User: An aspartate sits on a helix of this target, the twitching motility protein PilT from Bacillota, with basic and greasy side chains nearby. How does a nanobody fit against it?

Target: MIQAVIGLKGSGKTKRMIDMANDALKVEHGNIVFIDDDKRYMYDLRHEIRFVDITEYIAKEDRSVETFLAFVGGMLATDYDVTLICVDAFRRLVNTDWADMEELFNRLSTLSEAHNCTFLLSLSADPADLPEFITKYAI

Starting nanobody: QVQLQESGGGLVQAGGSLRLSCAASGNTSSIAYMGWYRQAPGKEREFVAAITEGGSTFYADSVKGRFTISRDNAKNTVYLQMNSLKPEDTAVYYCASILRRYWGQGTQVTVSS

In silico complex, binder last:
């Protein structure tokens, strides 16, 4: 399944994501991955959570829907025990407009179902400005 | 399996207060992050408040300063104290476990003007 923490910049989304990831260790049977572009957040995560600094693998100019999907798809193809992938700063990582976002969410949903893996995303936006195909994932 | 049961909803005048409870039962050894959500008629379910196992709290902007989430781990219960209620707070209120894996049945809150 896909879930999204939505809010304006500075609304506490990253802290909520970190706290959710740390608490998820009590209930997830498999491994938890936390993807971000800022290594400083690694120190707030419990050591059992695998932190991934996306900047080591995808240059800012190469960020797209296709590169993001290939990255997480490859991760899931090699590790069947991953049950939760948290993606902080999601809009910065995919760098796309809203027209392409619906296809992105559909393809993520397909990956989630195929691999029994939940995607937890943080989205910087005013929820009132977002289309229903995004807000239906809001938590 | 975890079962969640909300209670404490009702009809209240604007400016009034209500306290909602969410009791967890079943496999409760791992009550962790818990959240409150609400759904007004014809609208999508929206986030209201959440509390971590360690007691850190998060609130939607629309309820900050008026609502307080708390927990009693000995009773496996999470509470939502709702003060200074407004007609726009009228909704069915749901509690949910971490990642929304389990939901309660909901409790109706109606705030009259």
């Amino acid at each position: 399944m896909i879930q999204a923490v939505i809010g304006l910049k500075g609304s506490g989304k990253t802290k909520r994501m970190i706290d959710m990831a740390n608490d998820a260790l009590k209930v997830e049977h498999g491994n938890i991955v936390f993807i971000d572009d800022d290594k400083r957040y690694m120190y707030d995560l419990r050591h059992e959570i695998r932190f991934v600094d996306i900047t080591e693998y995808i240059a800012k100019e190469d960020r797209s829907v296709e590169t993001f999907l290939a990255f997480v798809g490859g991760m899931l193809a090699t590790d069947y025990d991953v049950t939760l992938i948290c993606v902080d700063a999601f809009r910065r990582l995919v760098n796309t407009d809203w027209a392409d976002m619906e296809e992105l969410f559909n393809r993520l949903s397909t990956l989630s179902e195929a691999h029994n893996c939940t995607f937890l995303l943080s989205l910087s936006a005013d929820p009132a400005d977002l289309p229903e195909f995004i807000t239906k994932y809001a938590i | 399996q975890v079962q969640l049961q909300e209670s404490g909803g009702g009809l209240v005048q604007a400016g009034g207060s209500l306290r909602l409870s969410c009791a967890a039962s079943g496999n409760t050894s791992s009550i962790a992050y818990m959240g409150w959500y609400r759904q007004a008629p014809g609208k999508e379910r929206e986030f209201v408040a959440a509390i971590t196992e360690g007691g850190s709290t998060f609130y939607a902007d629309s309820v900050k300063g008026r609502f307080t989430i708390s927990r009693d781990n000995a009773k496996n219960t999470v509470y939502l104290q709702m003060n200074s209620l407004k007609p726009e707070d009228t909704a069915v209120y749901y509690c949910a476990s971490i990642l929304r894996r389990y939901w309660g049945q909901g409790t109706q809150v109606t705030v009259s003007s």

Model: That aspartate is target D23, numbering sequentially along each chain, with no antibody scheme. The binder's CDR1 and CDR2 meet its helix, CDR3 also reaches neighbouring strands, and the framework covers target I139. All structures and outcomes here are computed, and none is measured in an assay.

User: Does Y33F/R100G retain, exceed or fall short of the starting design's binding?

Model: It is predicted to fall short. Binder Y33, in CDR1, hydrogen-bonds to target R16 and lies against R16, M20 and D23, while its backbone bonds to D23. Binder R100, in CDR3, rests on target Q3 and I139. The edits remove a hydroxyl and a whole side chain, and the variant has no reliable placement, so their effects cannot be separated.

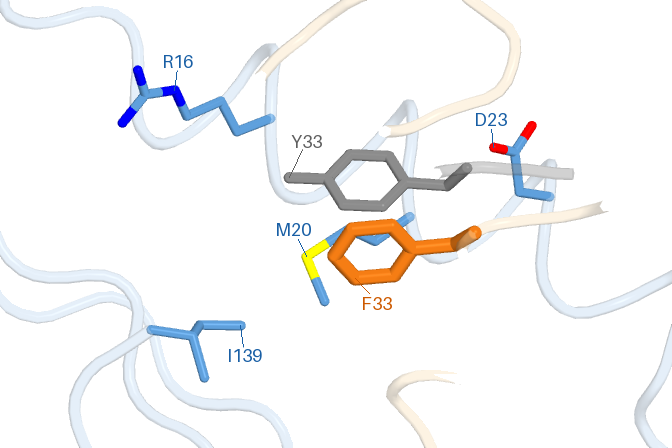
Y33F beside target R16, M20, D23 and I139, with the old side chain gray, the new one orange and target residues blue. The close-ups each come from a single predicted structure, whose polar contacts are dashed; some don't hold up in repeat predictions, and the text doesn't count them.

User: Is Y33R harmful or helpful?

Model: Very harmful, by prediction. No dependable complex emerges. Arginine could in principle pair with target D23, but it gives up the ring against M20 and may bring positive charge too near R16.

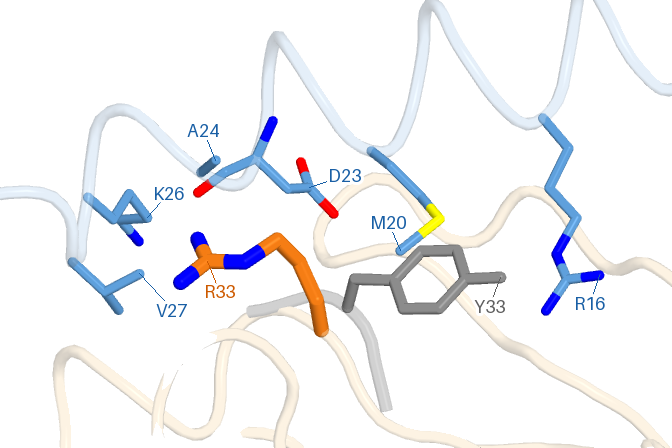
Y33R laid onto the earlier design's pose, near target R16, M20 and D23.

User: Does R101N weaken the interaction?

Model: Yes, it is predicted to weaken it. Binder R101, in CDR3, forms a salt bridge with target E28 and a hydrogen bond to T118. The variant's position is uncertain, but a short, neutral asparagine presumably cannot replace both links.

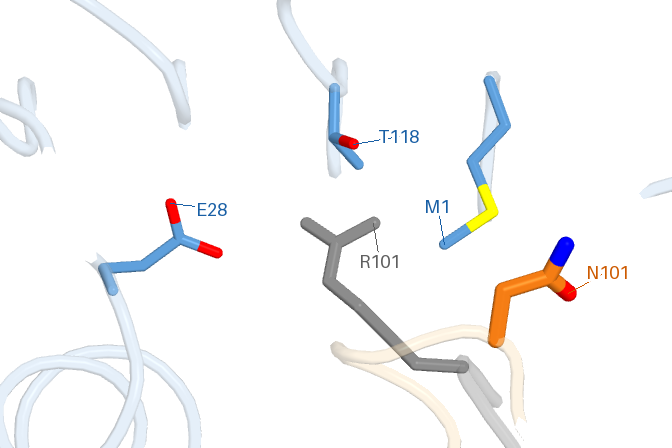
R101N near target M1, E28 and T118.

User: What's the likely effect of F58L/R100K?

Model: Likely a large loss in predicted binding. Binder F58, in CDR2, lies against target K15 and R16, and leucine offers their long side chains no flat face. Lysine keeps the charge at binder position 100 but changes its shape. With no trustworthy pose, either edit could be responsible.

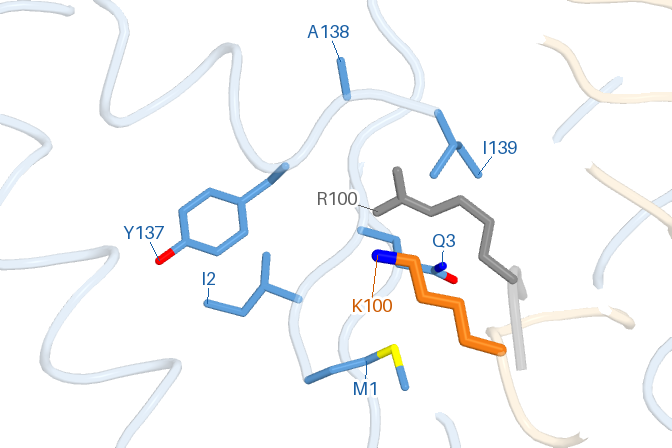
R100K near target Q3 and I139.

User: Is complex formation favoured or disfavoured by Y33F/S56R?

Model: Strongly disfavoured in the prediction, which settles on no clear complex. Binder S56, in CDR2, only grazes target K15 and D19. An arginine there might crowd or repel K15, but the simultaneous loss of the Y33 hydroxyl leaves the cause open.

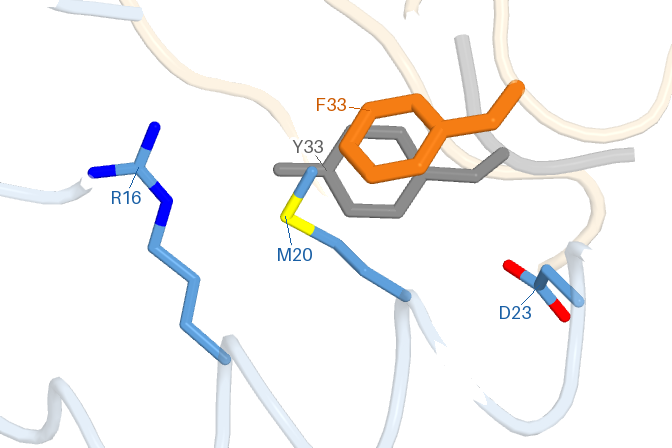
Y33F near target R16, M20 and D23.

User: How does A32P compare with the running best, still the starting design?

Model: It is predicted to exceed it, and becomes the running best. This CDR1 position touches target D23 as either alanine or proline, while binder I98 loses contact with target V27. The contacts don't explain the gain, though proline may stiffen the loop in a useful shape.

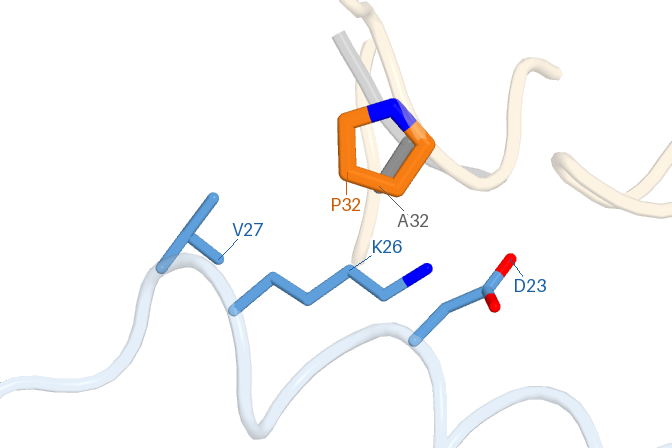
A32P near target D23, K26 and V27.

User: Does S29R/P32A help or harm?

Model: It harms predicted binding, so P32 stays. Binder S29, in CDR1, has no steady contact, and arginine only brushes target K26 and V27. The restored alanine still touches target D23, and binder L99 gains contact with target Q3. Undoing the proline is a plausible cause, although the arginine may contribute.

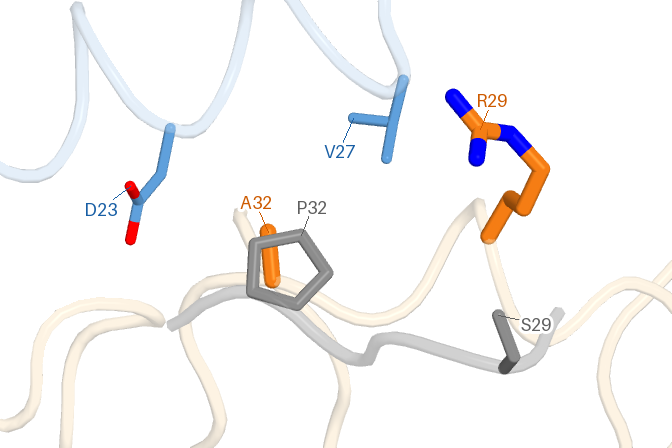
S29R/P32A near target D23 and V27.

User: Is the interaction weakened by Y33W/L99I?

Model: Yes, greatly, according to the prediction, and no firm pose remains. Binder L99, in CDR3, nestles against target E28 and L84, with a backbone hydrogen bond to Q3. Isoleucine branches closer to the backbone, while tryptophan is bulkier than Y33. Either might spoil the fit.

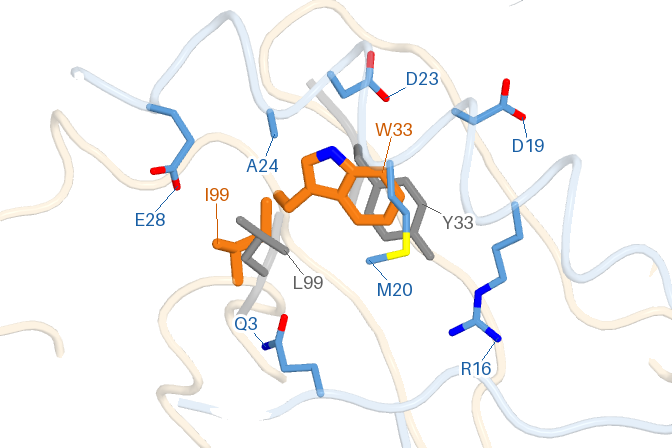
Y33W/L99I near target Q3, R16, M20, D23 and E28.

User: What is Y33T/F58Y likely to do?

Model: Expect a large loss in binding. Threonine removes the binder ring that covers target M20 and D23, while tyrosine adds a hydroxyl to the ring beside target K15 and R16. The complex is too uncertain to judge either edit alone.

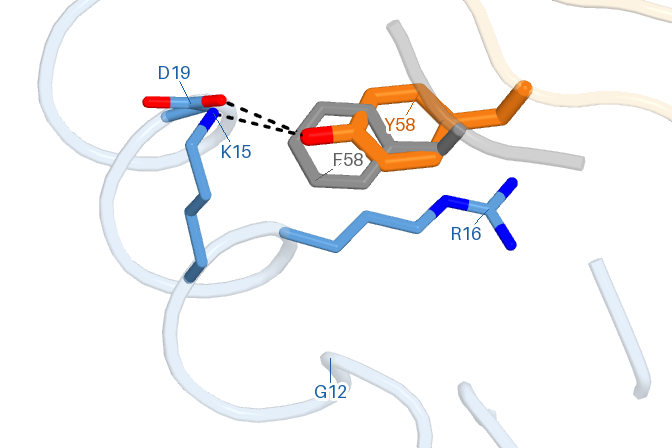
F58Y near target G12, K15, R16 and D19.

User: Does Y33H favour or disfavour the complex?

Model: It is predicted to disfavour it strongly, with no reliable binding arrangement. Histidine keeps a ring but is shorter, so in this design it may fail to replace the tyrosine's bond to target R16.

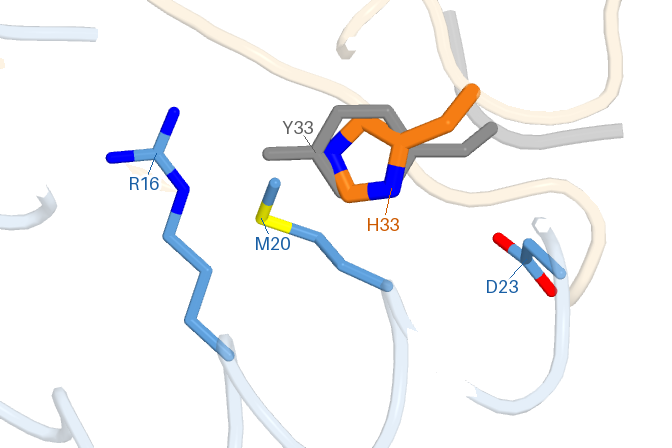
Y33H near target R16, M20 and D23.

User: Does I98L/L99I match, exceed or fall short of the running best?

Model: It falls far short in predicted binding. Binder I98, in CDR3, sits against target M20, D23 and A24. Swapping it with its neighbour preserves greasiness, yet leaves no convincing pose. That suggests shape matters at one or both positions.

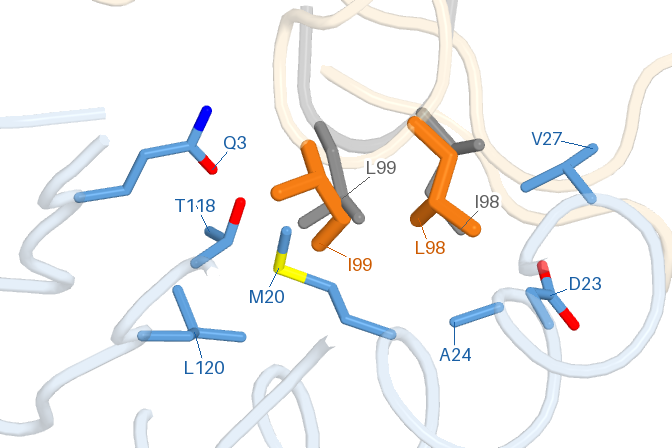
I98L/L99I near target Q3, M20, D23, A24 and L120.

User: Is L99V helpful or harmful?

Model: Very harmful, the prediction suggests, and the binder's placement becomes unclear. Valine may be too short to reach target E28 and L84. Like isoleucine, it also branches next to the backbone, which could disturb the bond to target Q3.

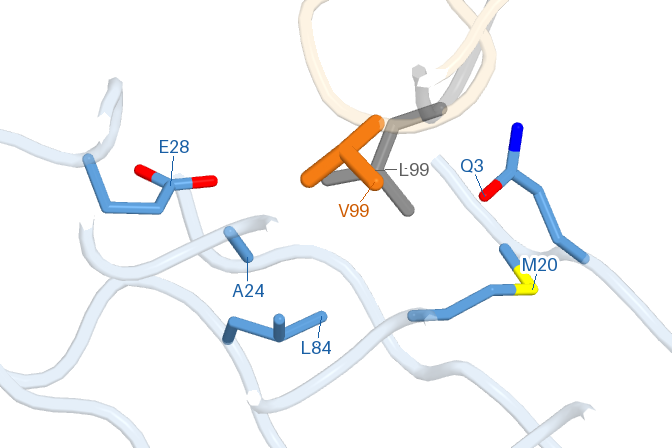
L99V near target Q3, E28 and L84.

User: Does Y33F alone weaken the interaction?

Model: Yes, it is predicted to weaken it greatly, leaving no secure pose. Only the hydroxyl is removed, which suggests that this design depends on the hydrogen bond from binder Y33 to target R16.

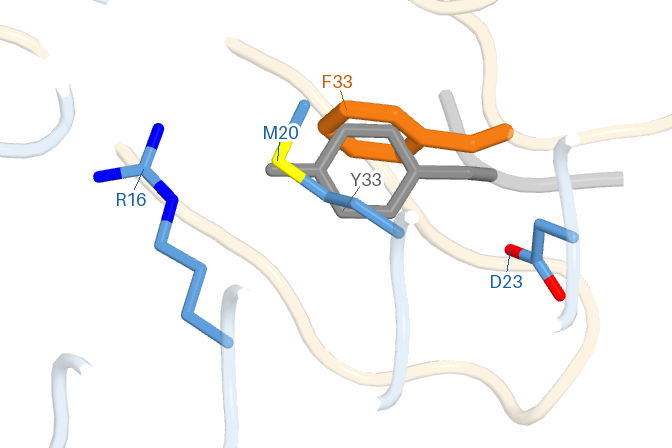
Y33F near target R16, M20 and D23.

User: What effect should we expect from P32H/R100N?

Model: Likely a gain in predicted binding, and both edits enter the running best. Binder H32 leans on target K26, where proline touched D23. Binder N100 only skims target Q3 and I139, where arginine rested on I139. These modest changes don't clearly explain the gain, and neither edit can take the credit alone.

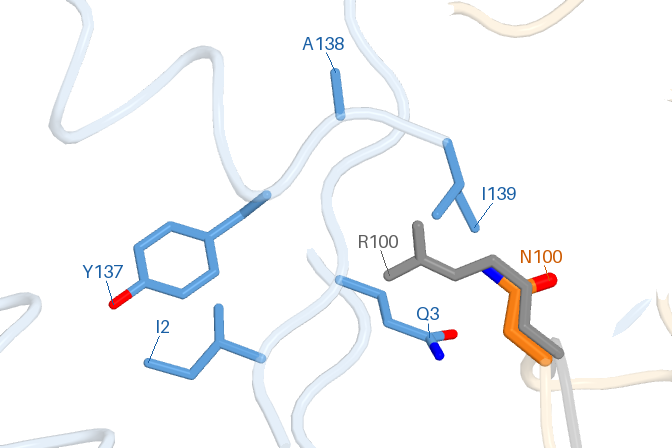
R100N near target Q3 and I139.

User: Is complex formation favoured or disfavoured by Y33H/F58Y?

Model: Strongly favoured in the prediction, so both are carried forward. Binder H33 gives up the tyrosine's bond to target R16, but still lies against M20 and D23 and hydrogen-bonds to D23. Binder Y58 keeps the packing on target K15 and R16 and adds hydrogen bonds to K15 and D19.

Both edits appear earlier in losing variants. Histidine may need the extra anchoring from Y58, or the changed residues at binder positions 32 and 100, so its value seems to depend on context.

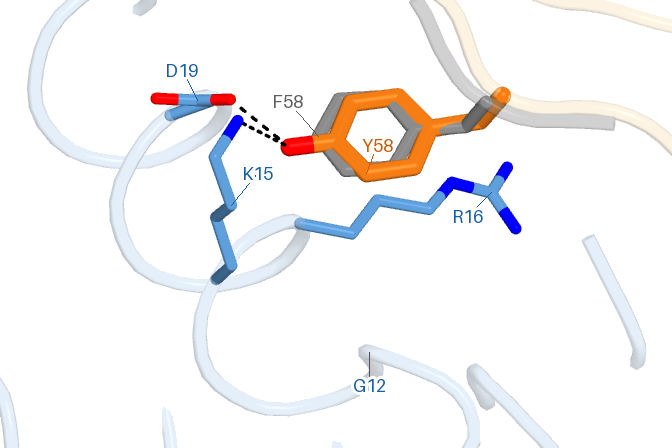
F58Y near target G12, K15, R16 and D19.

User: Where does S56D/N100D stand against the running best?

Model: It is predicted to fall far short, and neither edit is kept. Binder S56 now hydrogen-bonds to target K15. Aspartate turns that into a salt bridge but sits near the like charge of target D19.

Binder D100 moves onto target V27, and CDR3 appears to shift: L99 gains target D23 and A24, while I98 loses M20 and D23. Binder E53 also loses its backbone bond to target D23, and binder E44 presses against target E132. Repulsion and rearrangement may together outweigh the salt bridge.

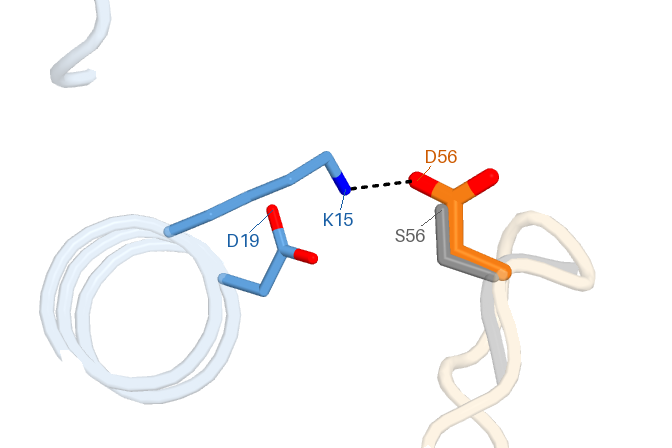
S56D near target K15 and D19.

User: Is Y58F harmful or helpful?

Model: Very harmful to predicted binding, so Y58 stays. The ring still lies against target K15 and R16, but the hydrogen bonds to K15 and D19 disappear, as does one from binder E44 to target T135. This single edit shows that the hydroxyl matters in this design, probably because it bridges a basic and an acidic side chain without adding charge.

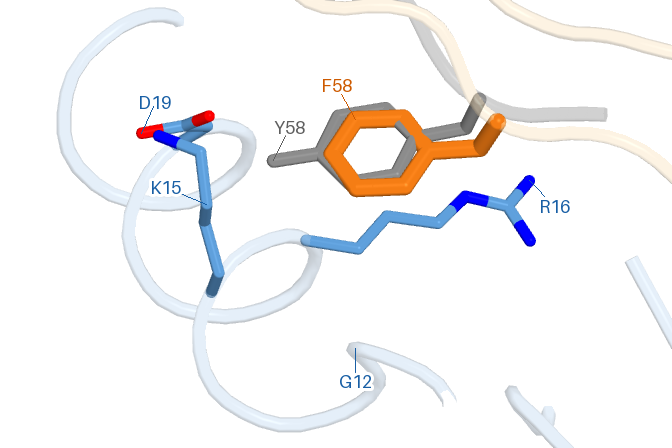
Y58F near target G12, K15, R16 and D19.

User: Does S56A/R101F weaken the interaction?

Model: Yes, a large weakening is predicted, and no credible pose is found. Alanine cannot make the serine's bond to target K15, and phenylalanine cannot replace the arginine's links to target E28 and T118. Their shares of the loss are unknown, though the result agrees with R101N.

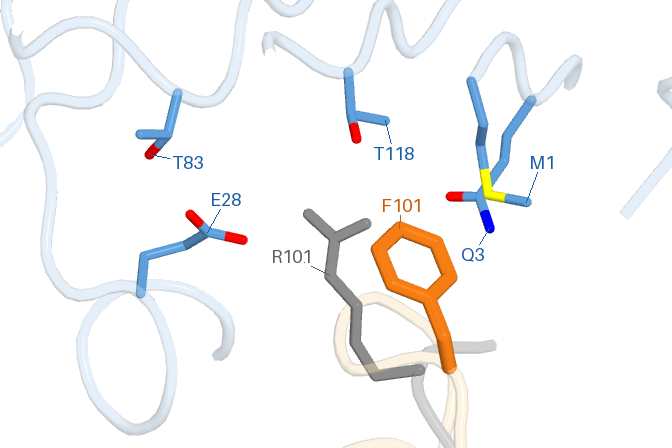
R101F near target Q3, E28 and T118.

User: Which design is best overall?

Model: The one carrying A32H/Y33H/F58Y/R100N relative to the start. It is predicted to bind far better than the starting design, with a confidently modelled interface.

Final nanobody: QVQLQESGGGLVQAGGSLRLSCAASGNTSSIHHMGWYRQAPGKEREFVAAITEGGSTYYADSVKGRFTISRDNAKNTVYLQMNSLKPEDTAVYYCASILNRYWGQGTQVTVSS

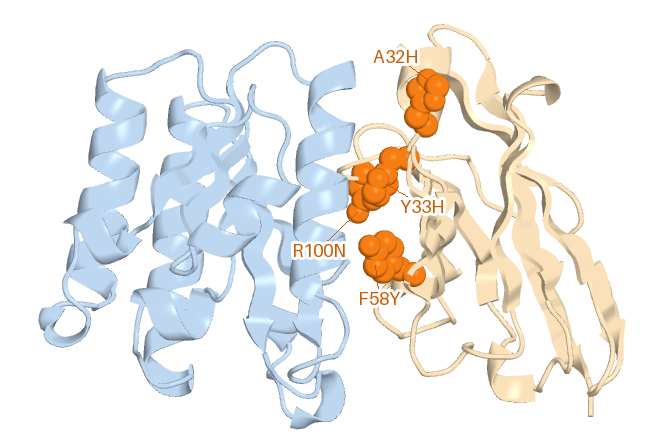
The final complex, with the target pale blue, the binder pale orange and side chains that differ from the start as orange spheres.

User: What does this target want from a binder?

Model: The predictions favour rings with well-placed polar groups along the helix. Binder Y58 packs against target K15 and R16 and bonds to K15 and D19, with the small, neutral S56 also bonding to K15. Binder position 33 covers target M20 and D23, with tyrosine favoured in the earlier designs and histidine working alongside Y58, H32 and N100.

In CDR3, they favour I98 against target M20 and A24, L99 against L84, and R101 for E28 and T118. Binder positions 32 and 100 appear more tolerant. Binder Y37 and F47 on target I139, T52 on D19, and E53 paired with K26 complete the interface, though no trial tests them.

The predictions argue against removing the Y58 hydroxyl, putting phenylalanine or arginine at binder position 33, shortening L99 or replacing R101. Adding aspartates at binder positions 56 and 100 together is also disfavoured, even though one gains a salt bridge.